The binder covers a long, mostly helical face of RNA polymerase subunit sigma-70, where exposed aromatic and aliphatic side chains lie among charged ones. The starting design is an 80-residue minibinder with three helices. All structures and outcomes here are computer predictions of binding, and none has been measured.

Target: MTTEEVKKILKNASEAVRAYRLARDKANNYGEILSGGKGIRYDSDGGTHERKGNPVENAYCVLADYQTEAHELFVKMNEARQTAEKLIASVPDPAQREVLTRRYIIGERWEDIAVCMNFSARRIYQIHGYALKNISLNFTIHL

Starting binder: MKSIKERLQKIILKLLEIQRLLREASEIEEELSEEEIRKGKWSEEKDKKIDELEKEPSKVIKELKQNVSEFMKLKKEIKQ

Structure prediction before any mutation:
């Protein structure tokens, strides 16, 4: 494996995490709006007039679609994460594993990783480069 | 024949159940211990919980979509 191929697998996991979180947030935000009681007053004759023209059942269909997308992306994220874990866990140095996990699984910014681990940004980039090289040398990908 | 209110209530309860399951999945996704971070691997116990949270929401979402579809049909038939 080249270091570019390793980085692509790690980036795929990072992108899957971000996509899941966006879909999750969209579903959660829409669901809170619906359950938060906006347009609380309904007609007293038993009819429901959704505020400004959207029927309530249409809104529930939209929420169901958002929830479906969030769940599908949760599954895809876990598959991509497990693939990246095989690469990350193969590295014997714990600092190298921590940099990769914080960057590609948690999704922390480089400067936040440096602060958390009490290293300079330059040192974090060096550790990252060493980690990619170690994976490239040590790992046979099972396809 | 079940009332429109009863069918709508079933839909709302399923939406709330799915919302709870998605929140639980989100909490597990965001929880990494220092040991997991240094190992570069989630614990086996966490992976078992994740497996459950991949399967259960799919079933509830399918039931929700069926309930919504049936509600939409009923409402359309009554309107005629």
């Amino acid at each position: 494996m080249t270091t570019e191929e390793v980085k692509k697998i790690l980036k795929n996991a990072s992108e899957a995490v971000r996509a899941y979180r966006l879909a999750r947030d969209k579903a959660n935000n829409y669901g809170e709006i619906l359950s938060g009681g906006k347009g609380i007053r309904y007609d007293s004759d038993g009819g429901t007039h959704e505020r400004k023209g959207n029927p309530v059942e249409n809104a529930y269909c939209v929420l169901a679609d958002y929830q479906t997308e969030a769940h599908e992306l949760f599954v895809k994220m876990n598959e991509a994460r497990q693939t990246a874990e095989k690469l990350i866990a193969s590295v014997p140095d714990p600092a190298q594993r921590e940099v990769l996990t914080r960057r590609y699984i948690i999704g922390e910014r480089w400067e936040d990783i440096a602060v958390c681990m009490n290293f300079s940004a330059r040192r974090i980039y060096q550790i990252h480069g060493y980690a990619l090289k170690n994976i490239s040398l040590n790992f046979t990908i099972h396809l | 024949m079940k009332s429109i209110k009863e069918r709508l209530q079933k839909i709302i309860l399923k939406l709330l159940e799915i919302q709870r399951l998605l929140r639980e999945a989100s909490e597990i996704e965001e929880e990494l211990s220092e040991e997991e971070i240094r190992k570069g691997k989630w614990s086996e116990e966490k992976d078992k919980k994740i497996d459950e949270l991949e399967k259960e929401p799919s079933k509830v979402i399918k039931e929700l979509k069926q309930n919504v579809s049936e509600f939409m049909k009923l409402k359309k038939e009554i309107k005629q």

Each candidate makes substitutions in the incumbent, the best binder so far, and is compared with it. Substitutions come in pairs, so neither can be credited or blamed alone.

## Candidate 1

Q: What follows from Ser26 to Thr and Glu54 to Tyr? Binder Ser26 hydrogen-bonds to target Arg24, while Glu54 touches target His71, Phe74, Val75 and Asn78.

A: The pair is computed to be strongly unfavorable. The binder shifts, and Tyr54 reaches target Tyr20 but keeps only Phe74 of the old partners. The ring may be too bulky here.

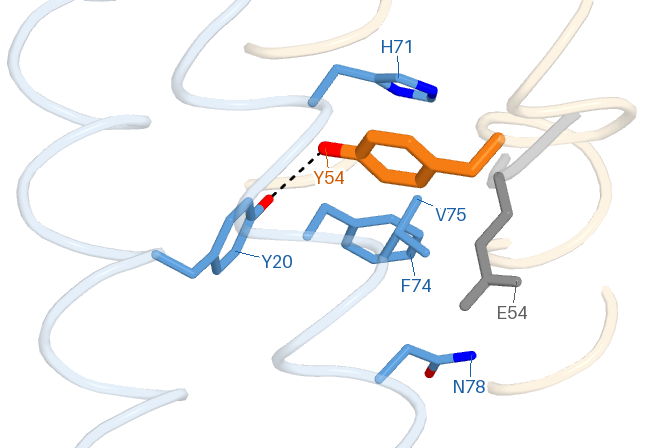
Glu54 to Tyr near target Tyr20, His71 and Phe74, with the old side chain gray, the new one orange and target residues blue. Here and below, any dashes link polar atoms that lie close in one sampled model; only those that persist from model to model count as bonds in the text.

## Candidate 2

Q: Binder Ile61 packs against target Thr68 and His71, and Leu64 against target Ala64. How do Ile61 to Arg and Leu64 to Ala fare?

A: They are computed to be very unfavorable, with no reliable placement of the binder. Adding charge and removing bulk probably spoil helix 3's close packing.

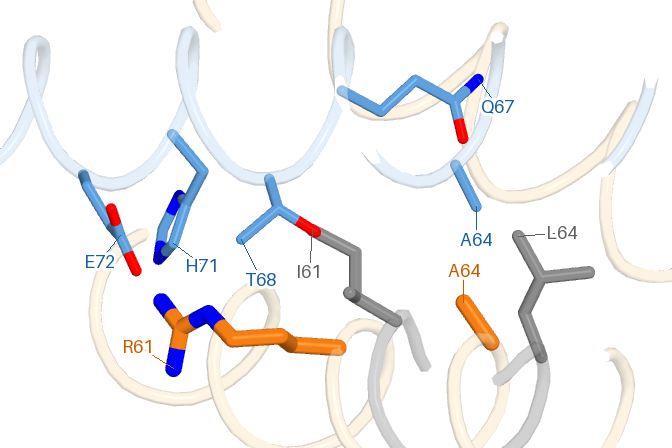
Ile61 to Arg and Leu64 to Ala, overlaid on the earlier pose, near target Ala64, Thr68 and His71.

## Candidate 3

Q: What about Ile11 to Phe and Leu53 to Ser? The old residues rest on target Tyr60 and Phe74, respectively.

A: This is computed to be highly unfavorable, and the binding position becomes uncertain. Serine may be too small and polar to cover Phe74.

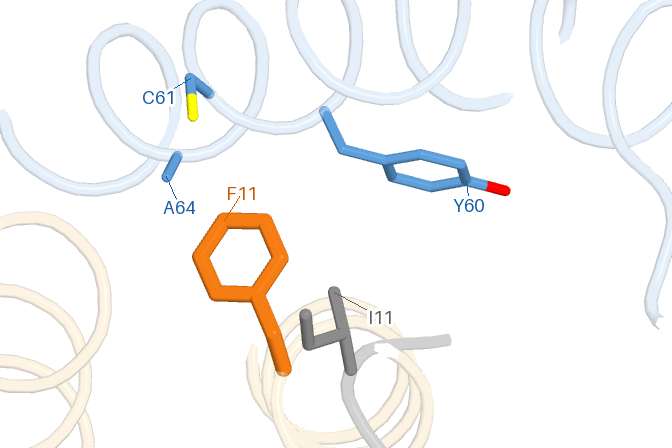
Ile11 to Phe beside target Tyr60, Cys61 and Ala64.

## Candidate 4

Q: Binder Glu54 spans target His71 to Asn78, and Phe71 lies against target Glu57. What do Glu54 to Asp and Phe71 to Ile do?

A: Their effect is computed to be strongly unfavorable. Ile71 moves to target Tyr60 and Cys61. Asp54 retains only target Phe74, perhaps bringing its charge too near a nonpolar patch.

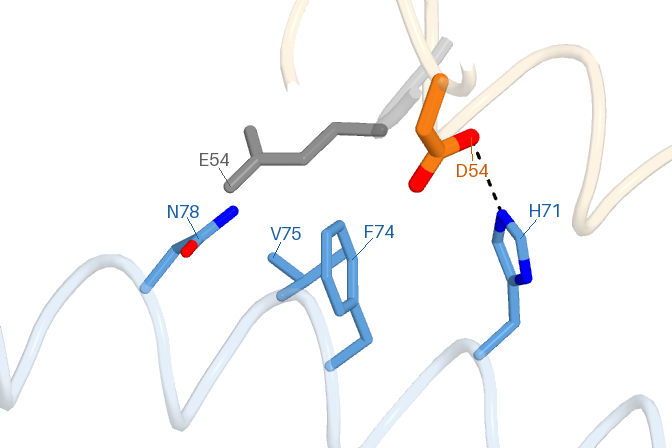
Glu54 to Asp near target His71, Phe74, Val75 and Asn78.

## Candidate 5

Q: How do Glu29 to Gly and Lys65 to Arg compare? Binder Glu29 pairs with target Arg21 and Arg24 and packs on Tyr20 and Met77. Lys65 meets target Ala64, Asp65 and Thr68.

A: The candidate is computed to be unfavorable. Arg65 keeps only the Asp65 salt bridge. Gly29 makes no lasting contact and may also loosen helix 1.

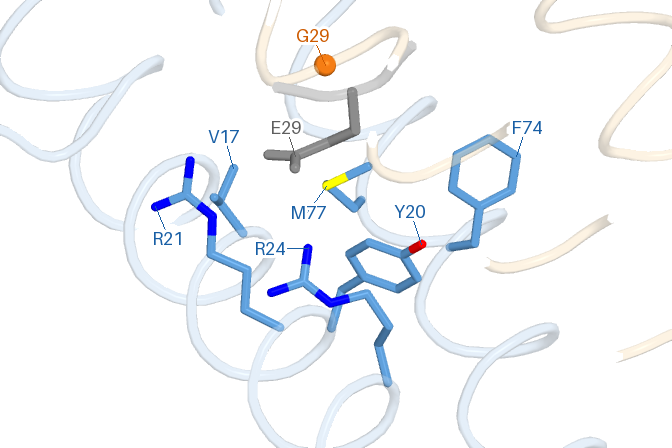
Glu29 to Gly near target Tyr20, Arg21, Arg24 and Met77.

## Candidate 6

Q: Binder Lys39 shares a backbone hydrogen bond with target Arg97, and Phe71 touches target Glu57. What comes of Lys39 to Phe and Phe71 to Ser?

A: The result is computed to be very unfavorable. Phe39 only grazes Arg97 and Ser71 loses steady contact, so the interface probably weakens at both ends.

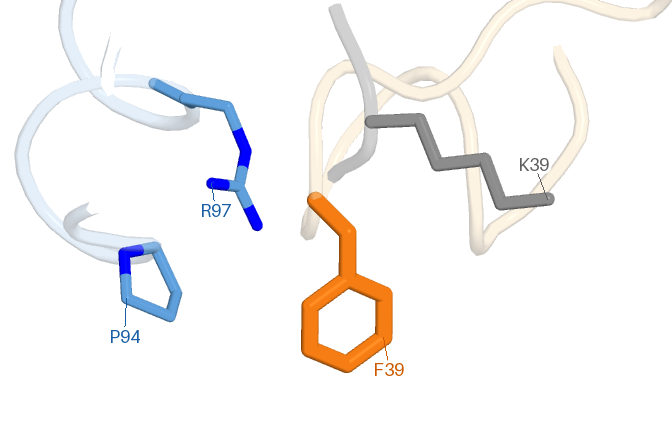
Lys39 to Phe beside target Pro94 and Arg97.

## Candidate 7

Q: What happens with Ile18 to Ala and Arg38 to Thr? Binder Ile18 packs against target Gln67, and Arg38 has a backbone hydrogen bond with target Arg97.

A: Together they are computed to be highly unfavorable, yielding no dependable pose. Alanine may leave a gap, and branched threonine suits helices poorly.

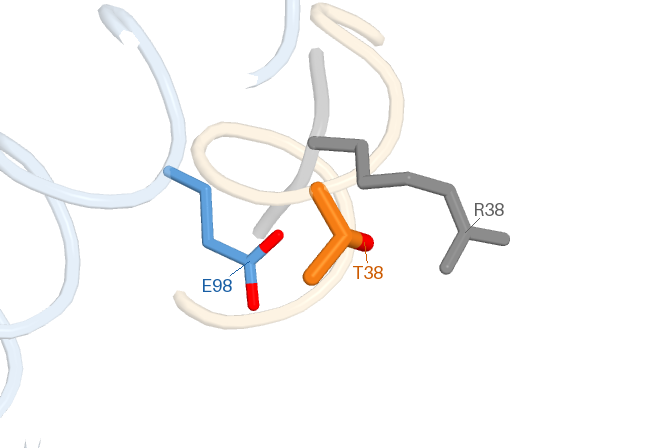
Arg38 to Thr, overlaid on the earlier pose, near target Glu98.

## Candidate 8

Q: Binder Gln19 brushes target Glu32 and Gln67, while Glu54 sits over target Phe74 and its neighbors. How do Gln19 to Tyr and Glu54 to Asp fare?

A: This pair is computed to be strongly unfavorable, and the binder cannot be placed with confidence. A second setback with Asp54 casts suspicion on it without isolating it.

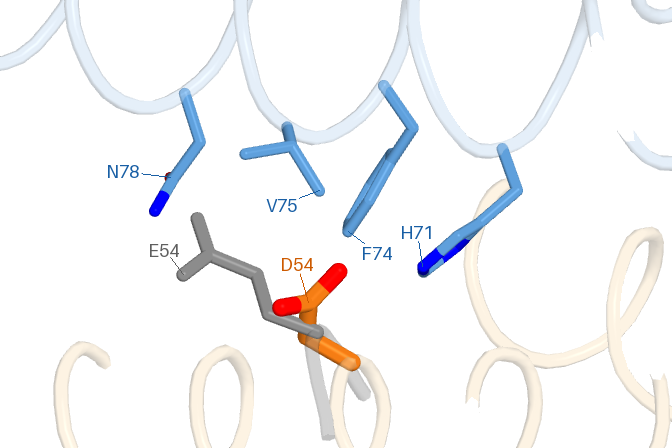
Glu54 to Asp beside target His71, Phe74, Val75 and Asn78.

## Candidate 9

Q: What of Arg38 to Ile and Met72 to Tyr? Binder Arg38 has its backbone bond with target Arg97, and Met72 packs against target Glu57 and Cys61.

A: The change is computed to be very unfavorable, leaving the pose unresolved. Branching at 38 may again disturb helix 2, or tyrosine may fit less readily than flexible methionine.

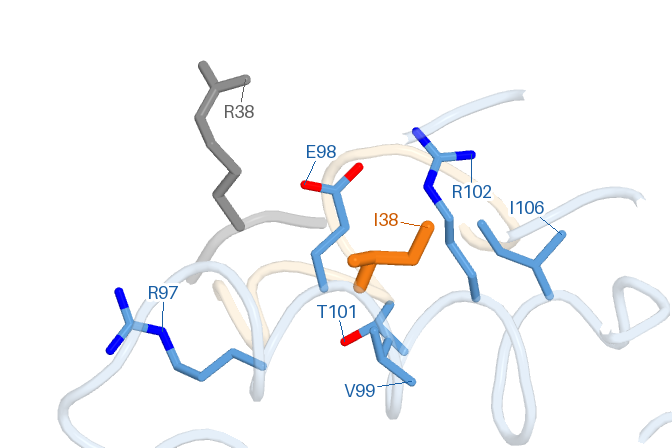
Arg38 to Ile, overlaid on the earlier pose, near target Arg97, Glu98 and Arg102.

## Candidate 10

Q: Binder Ile61 contacts target Thr68 and His71, and Phe71 contacts target Glu57. What follows from Ile61 to Tyr and Phe71 to Val?

A: The outcome is computed to be highly unfavorable, with no trustworthy pose. Tyrosine may crowd position 61 while valine underfills 71.

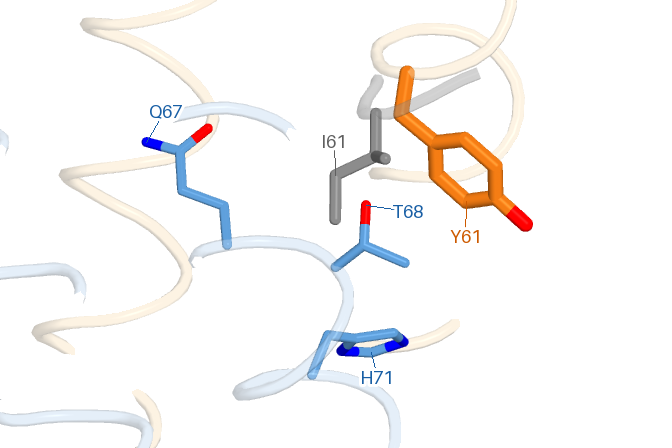
Ile61 to Tyr, overlaid on the earlier pose, near target Gln67, Thr68 and His71.

## Candidate 11

Q: How do Gln19 to Lys and Leu22 to Ile compare? Binder Gln19 hardly reaches target Glu32 and Gln67, and Leu22 packs against Gln67.

A: The pair is computed to be favorable and enters the incumbent. Lys19 forms a salt bridge with Glu32, and Ile22 adds target Arg24 to its packing. Matched charges and a closer fit may both help.

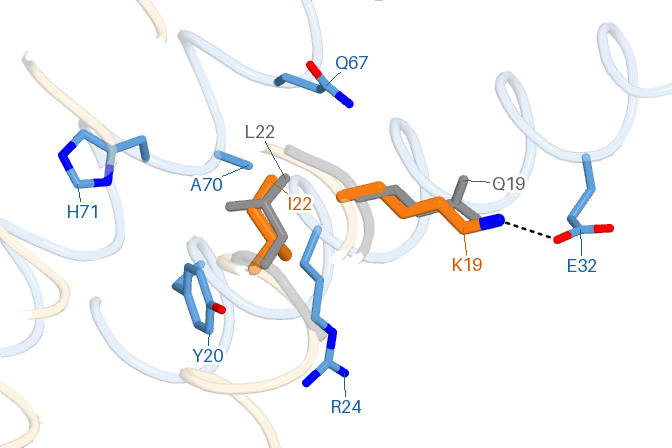
Gln19 to Lys and Leu22 to Ile near target Arg24, Glu32 and Gln67.

## Candidate 12

Q: Binder Ala25 touches target Phe74, and Pro57 touches target His71. What do Ala25 to Leu and Pro57 to Ala do?

A: They are computed to be favorable, and both carry forward. Leu25 stays on Phe74, plausibly covering more of the ring. Ala57 only skims His71, but removing proline may steady helix 3.

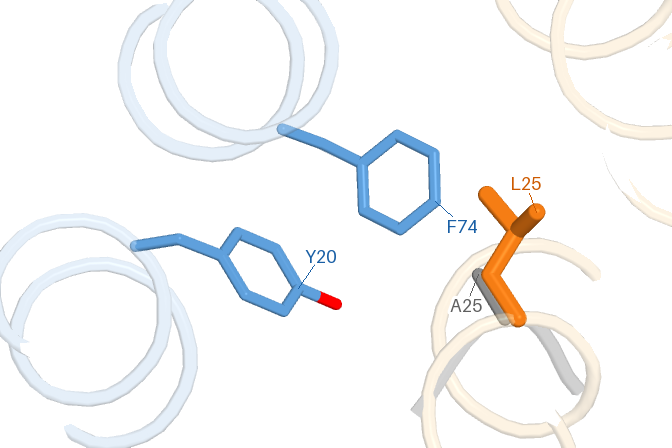
Ala25 to Leu beside target Tyr20 and Phe74.

## Candidate 13

Q: What about Gly40 to Arg and Leu64 to Ile? Binder Gly40, in a loop, grazes target residues including Arg97 and Thr101. Leu64 rests on target Ala64.

A: The effect is computed to be about neutral, so the incumbent stays. Ile64 keeps its contact, and Arg40 packs against Arg97 and hydrogen-bonds to Thr101. The loss of binder Ser26's hydrogen bonds may offset that gain.

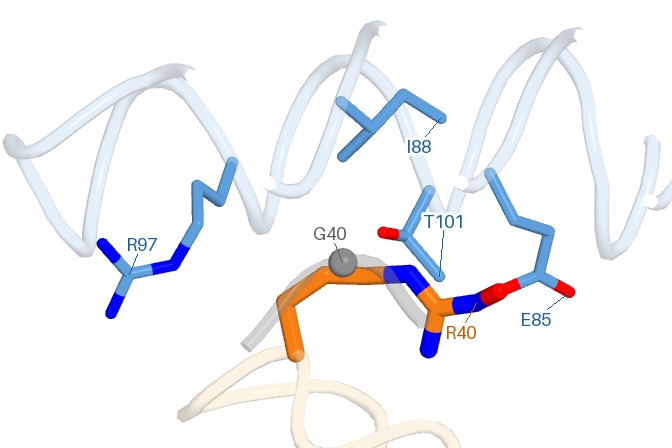
Gly40 to Arg near target Glu85, Ile88, Arg97 and Thr101.

## Candidate 14

Q: Binder Lys5 has no stable target contact, whereas Glu30 forms a salt bridge with target Arg24. What comes of Lys5 to Ala and Glu30 to Asp?

A: This is computed to be unfavorable. Neither new residue holds a contact. Aspartate keeps the charge but seems too short to reach Arg24.

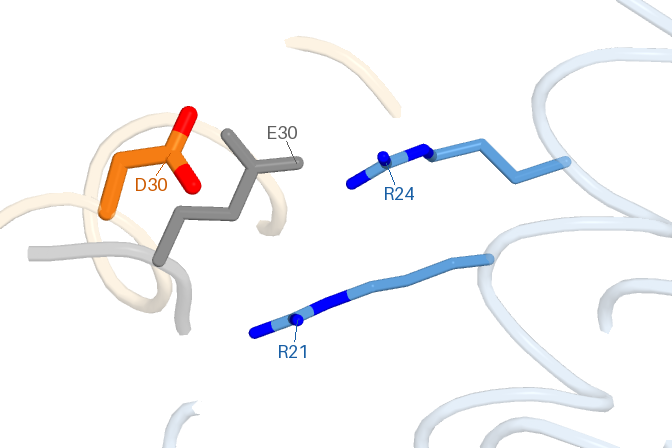
Glu30 to Asp near target Arg21 and Arg24.

## Candidate 15

Q: What happens with Ile18 to Leu and Leu25 to Pro? The old residues pack against target Gln67 and Phe74, respectively.

A: The candidate is computed to be strongly unfavorable. Both contacts persist, so they do not explain the drop. Proline, lacking a backbone amide hydrogen, may distort helix 1.

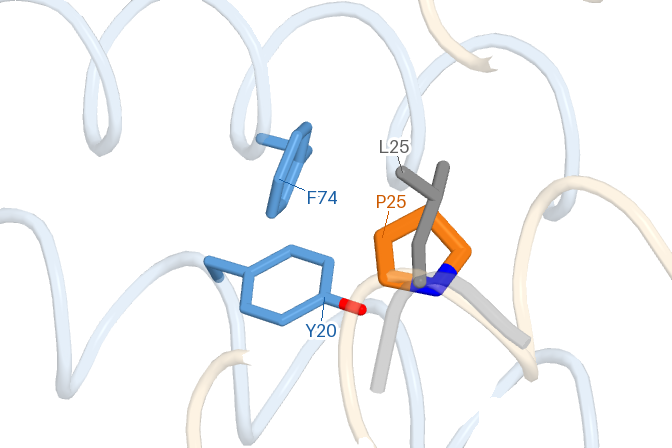
Leu25 to Pro beside target Tyr20 and Phe74.

## Candidate 16

Q: Binder Ile11 now just brushes target Tyr60, while Glu29 pairs with target Arg21 and packs on Phe74 and Met77. How do Ile11 to Val and Glu29 to Asp fare?

A: The substitutions are computed to be unfavorable. Val11 loses touch, and Asp29 pairs with target Arg21 and Arg81 but gives up its packing. Glutamate's extra length appears to matter.

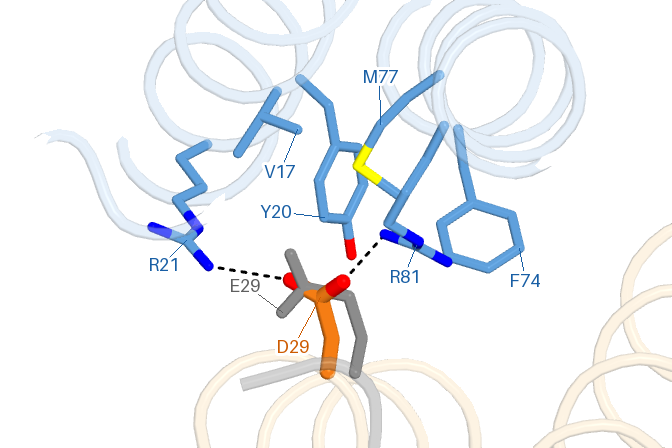
Glu29 to Asp near target Arg21, Phe74, Met77 and Arg81.

## Candidate 17

Q: What follows from Leu15 to Asn and Glu54 to Ile? Binder Leu15 packs against target Tyr60, Leu63 and Ala64, and Glu54 now against target His71 and Val75.

A: The combination is computed to be favorable and becomes the incumbent. Asn15 keeps Leu63 and hydrogen-bonds to target Gln67. Ile54 packs against target Phe74 and Asn78, where a compact nonpolar group probably fits well.

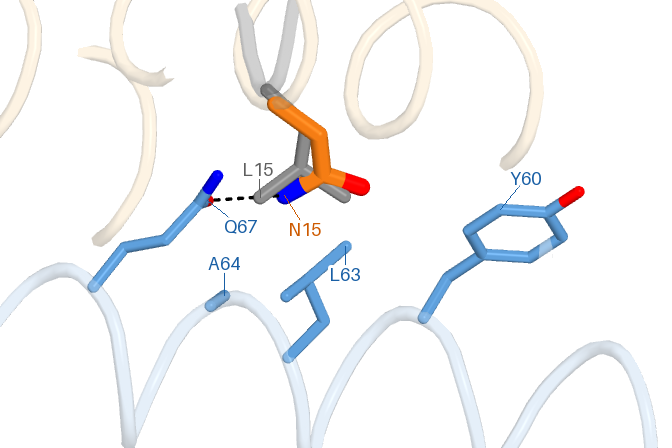
Leu15 to Asn near target Tyr60, Leu63, Ala64 and Gln67.

## Candidate 18

Q: Binder Ile11 lies on target Tyr60, and Ile61 on target Thr68 and His71. What do Ile11 to Val and Ile61 to Val do?

A: They are computed to make little difference, and the incumbent stands. Both valines keep those contacts. This tolerance of Val11 points toward Asp29 as the likelier problem in candidate 16.

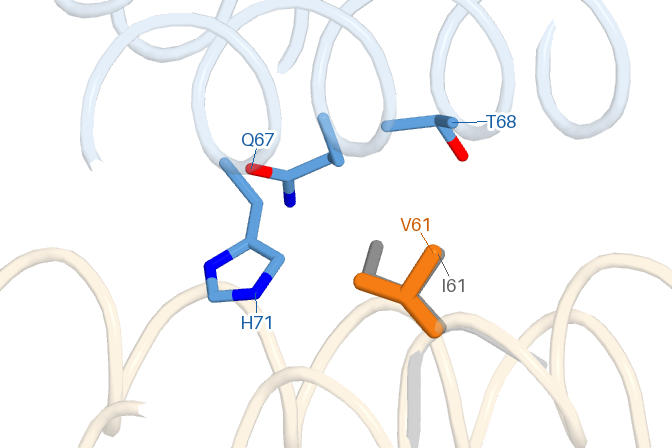
Ile61 to Val beside target Gln67, Thr68 and His71.

## Candidate 19

Q: How do Glu30 to Pro and Ile54 to Arg compare? Binder Glu30 pairs with target Arg24, and Ile54 packs against target Phe74 and Asn78.

A: The pair is computed to be unfavorable and is not kept. Pro30 loses the salt bridge and merely grazes target Arg21. Arg54 touches target Phe74 and Val75, possibly placing charge where it is poorly accommodated.

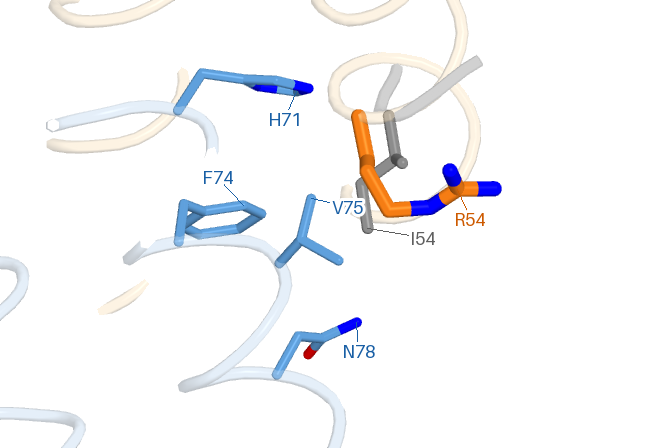
Ile54 to Arg near target His71, Phe74, Val75 and Asn78.

## What the target wants

Candidate 17 is the best overall and is computed to be far more favorable than the start, with a confidently predicted interface. It carries Leu15 to Asn, Gln19 to Lys, Leu22 to Ile, Ala25 to Leu, Glu54 to Ile and Pro57 to Ala.

Final binder: MKSIKERLQKIILKNLEIKRLIRELSEIEEELSEEEIRKGKWSEEKDKKIDELIKEASKVIKELKQNVSEFMKLKKEIKQ

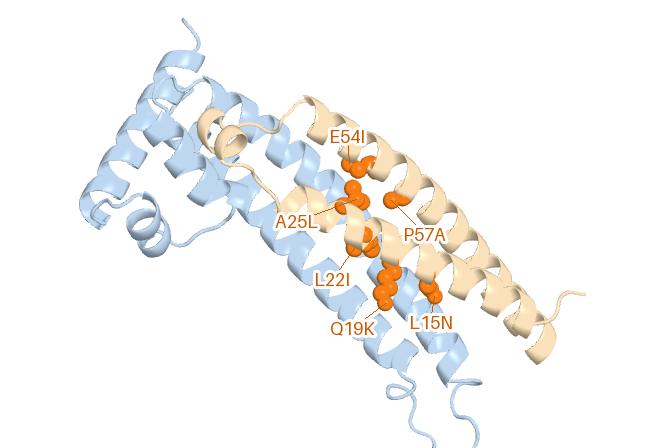
The whole final complex, with the target pale blue, the binder pale orange and the side chains that differ from the start as orange spheres.

The predictions favor nonpolar packing along the target helix that runs through Tyr60, His71 and Phe74. Binder Leu8, Ile11 and Ile12 cover target Tyr60, while binder Leu25, Ile50 and Ile54 surround target Phe74. Binder Ile18 and Ile22 meet target Gln67. Medium aliphatic side chains suit binder positions 61 and 64, and Phe71 is worth keeping against target Glu57 and Cys61.

Around this packing, the predictions favor polar partners with enough reach: binder Asn15 for target Gln67, Lys19 for target Glu32, and glutamates at 29 and 30 for target Arg21 and Arg24.

Within the limits of paired substitutions, they argue against shortening those glutamates, putting proline in helix 1, placing charge or a large ring at binder positions 54 and 61, branching at 38, and shrinking the binder's Phe71.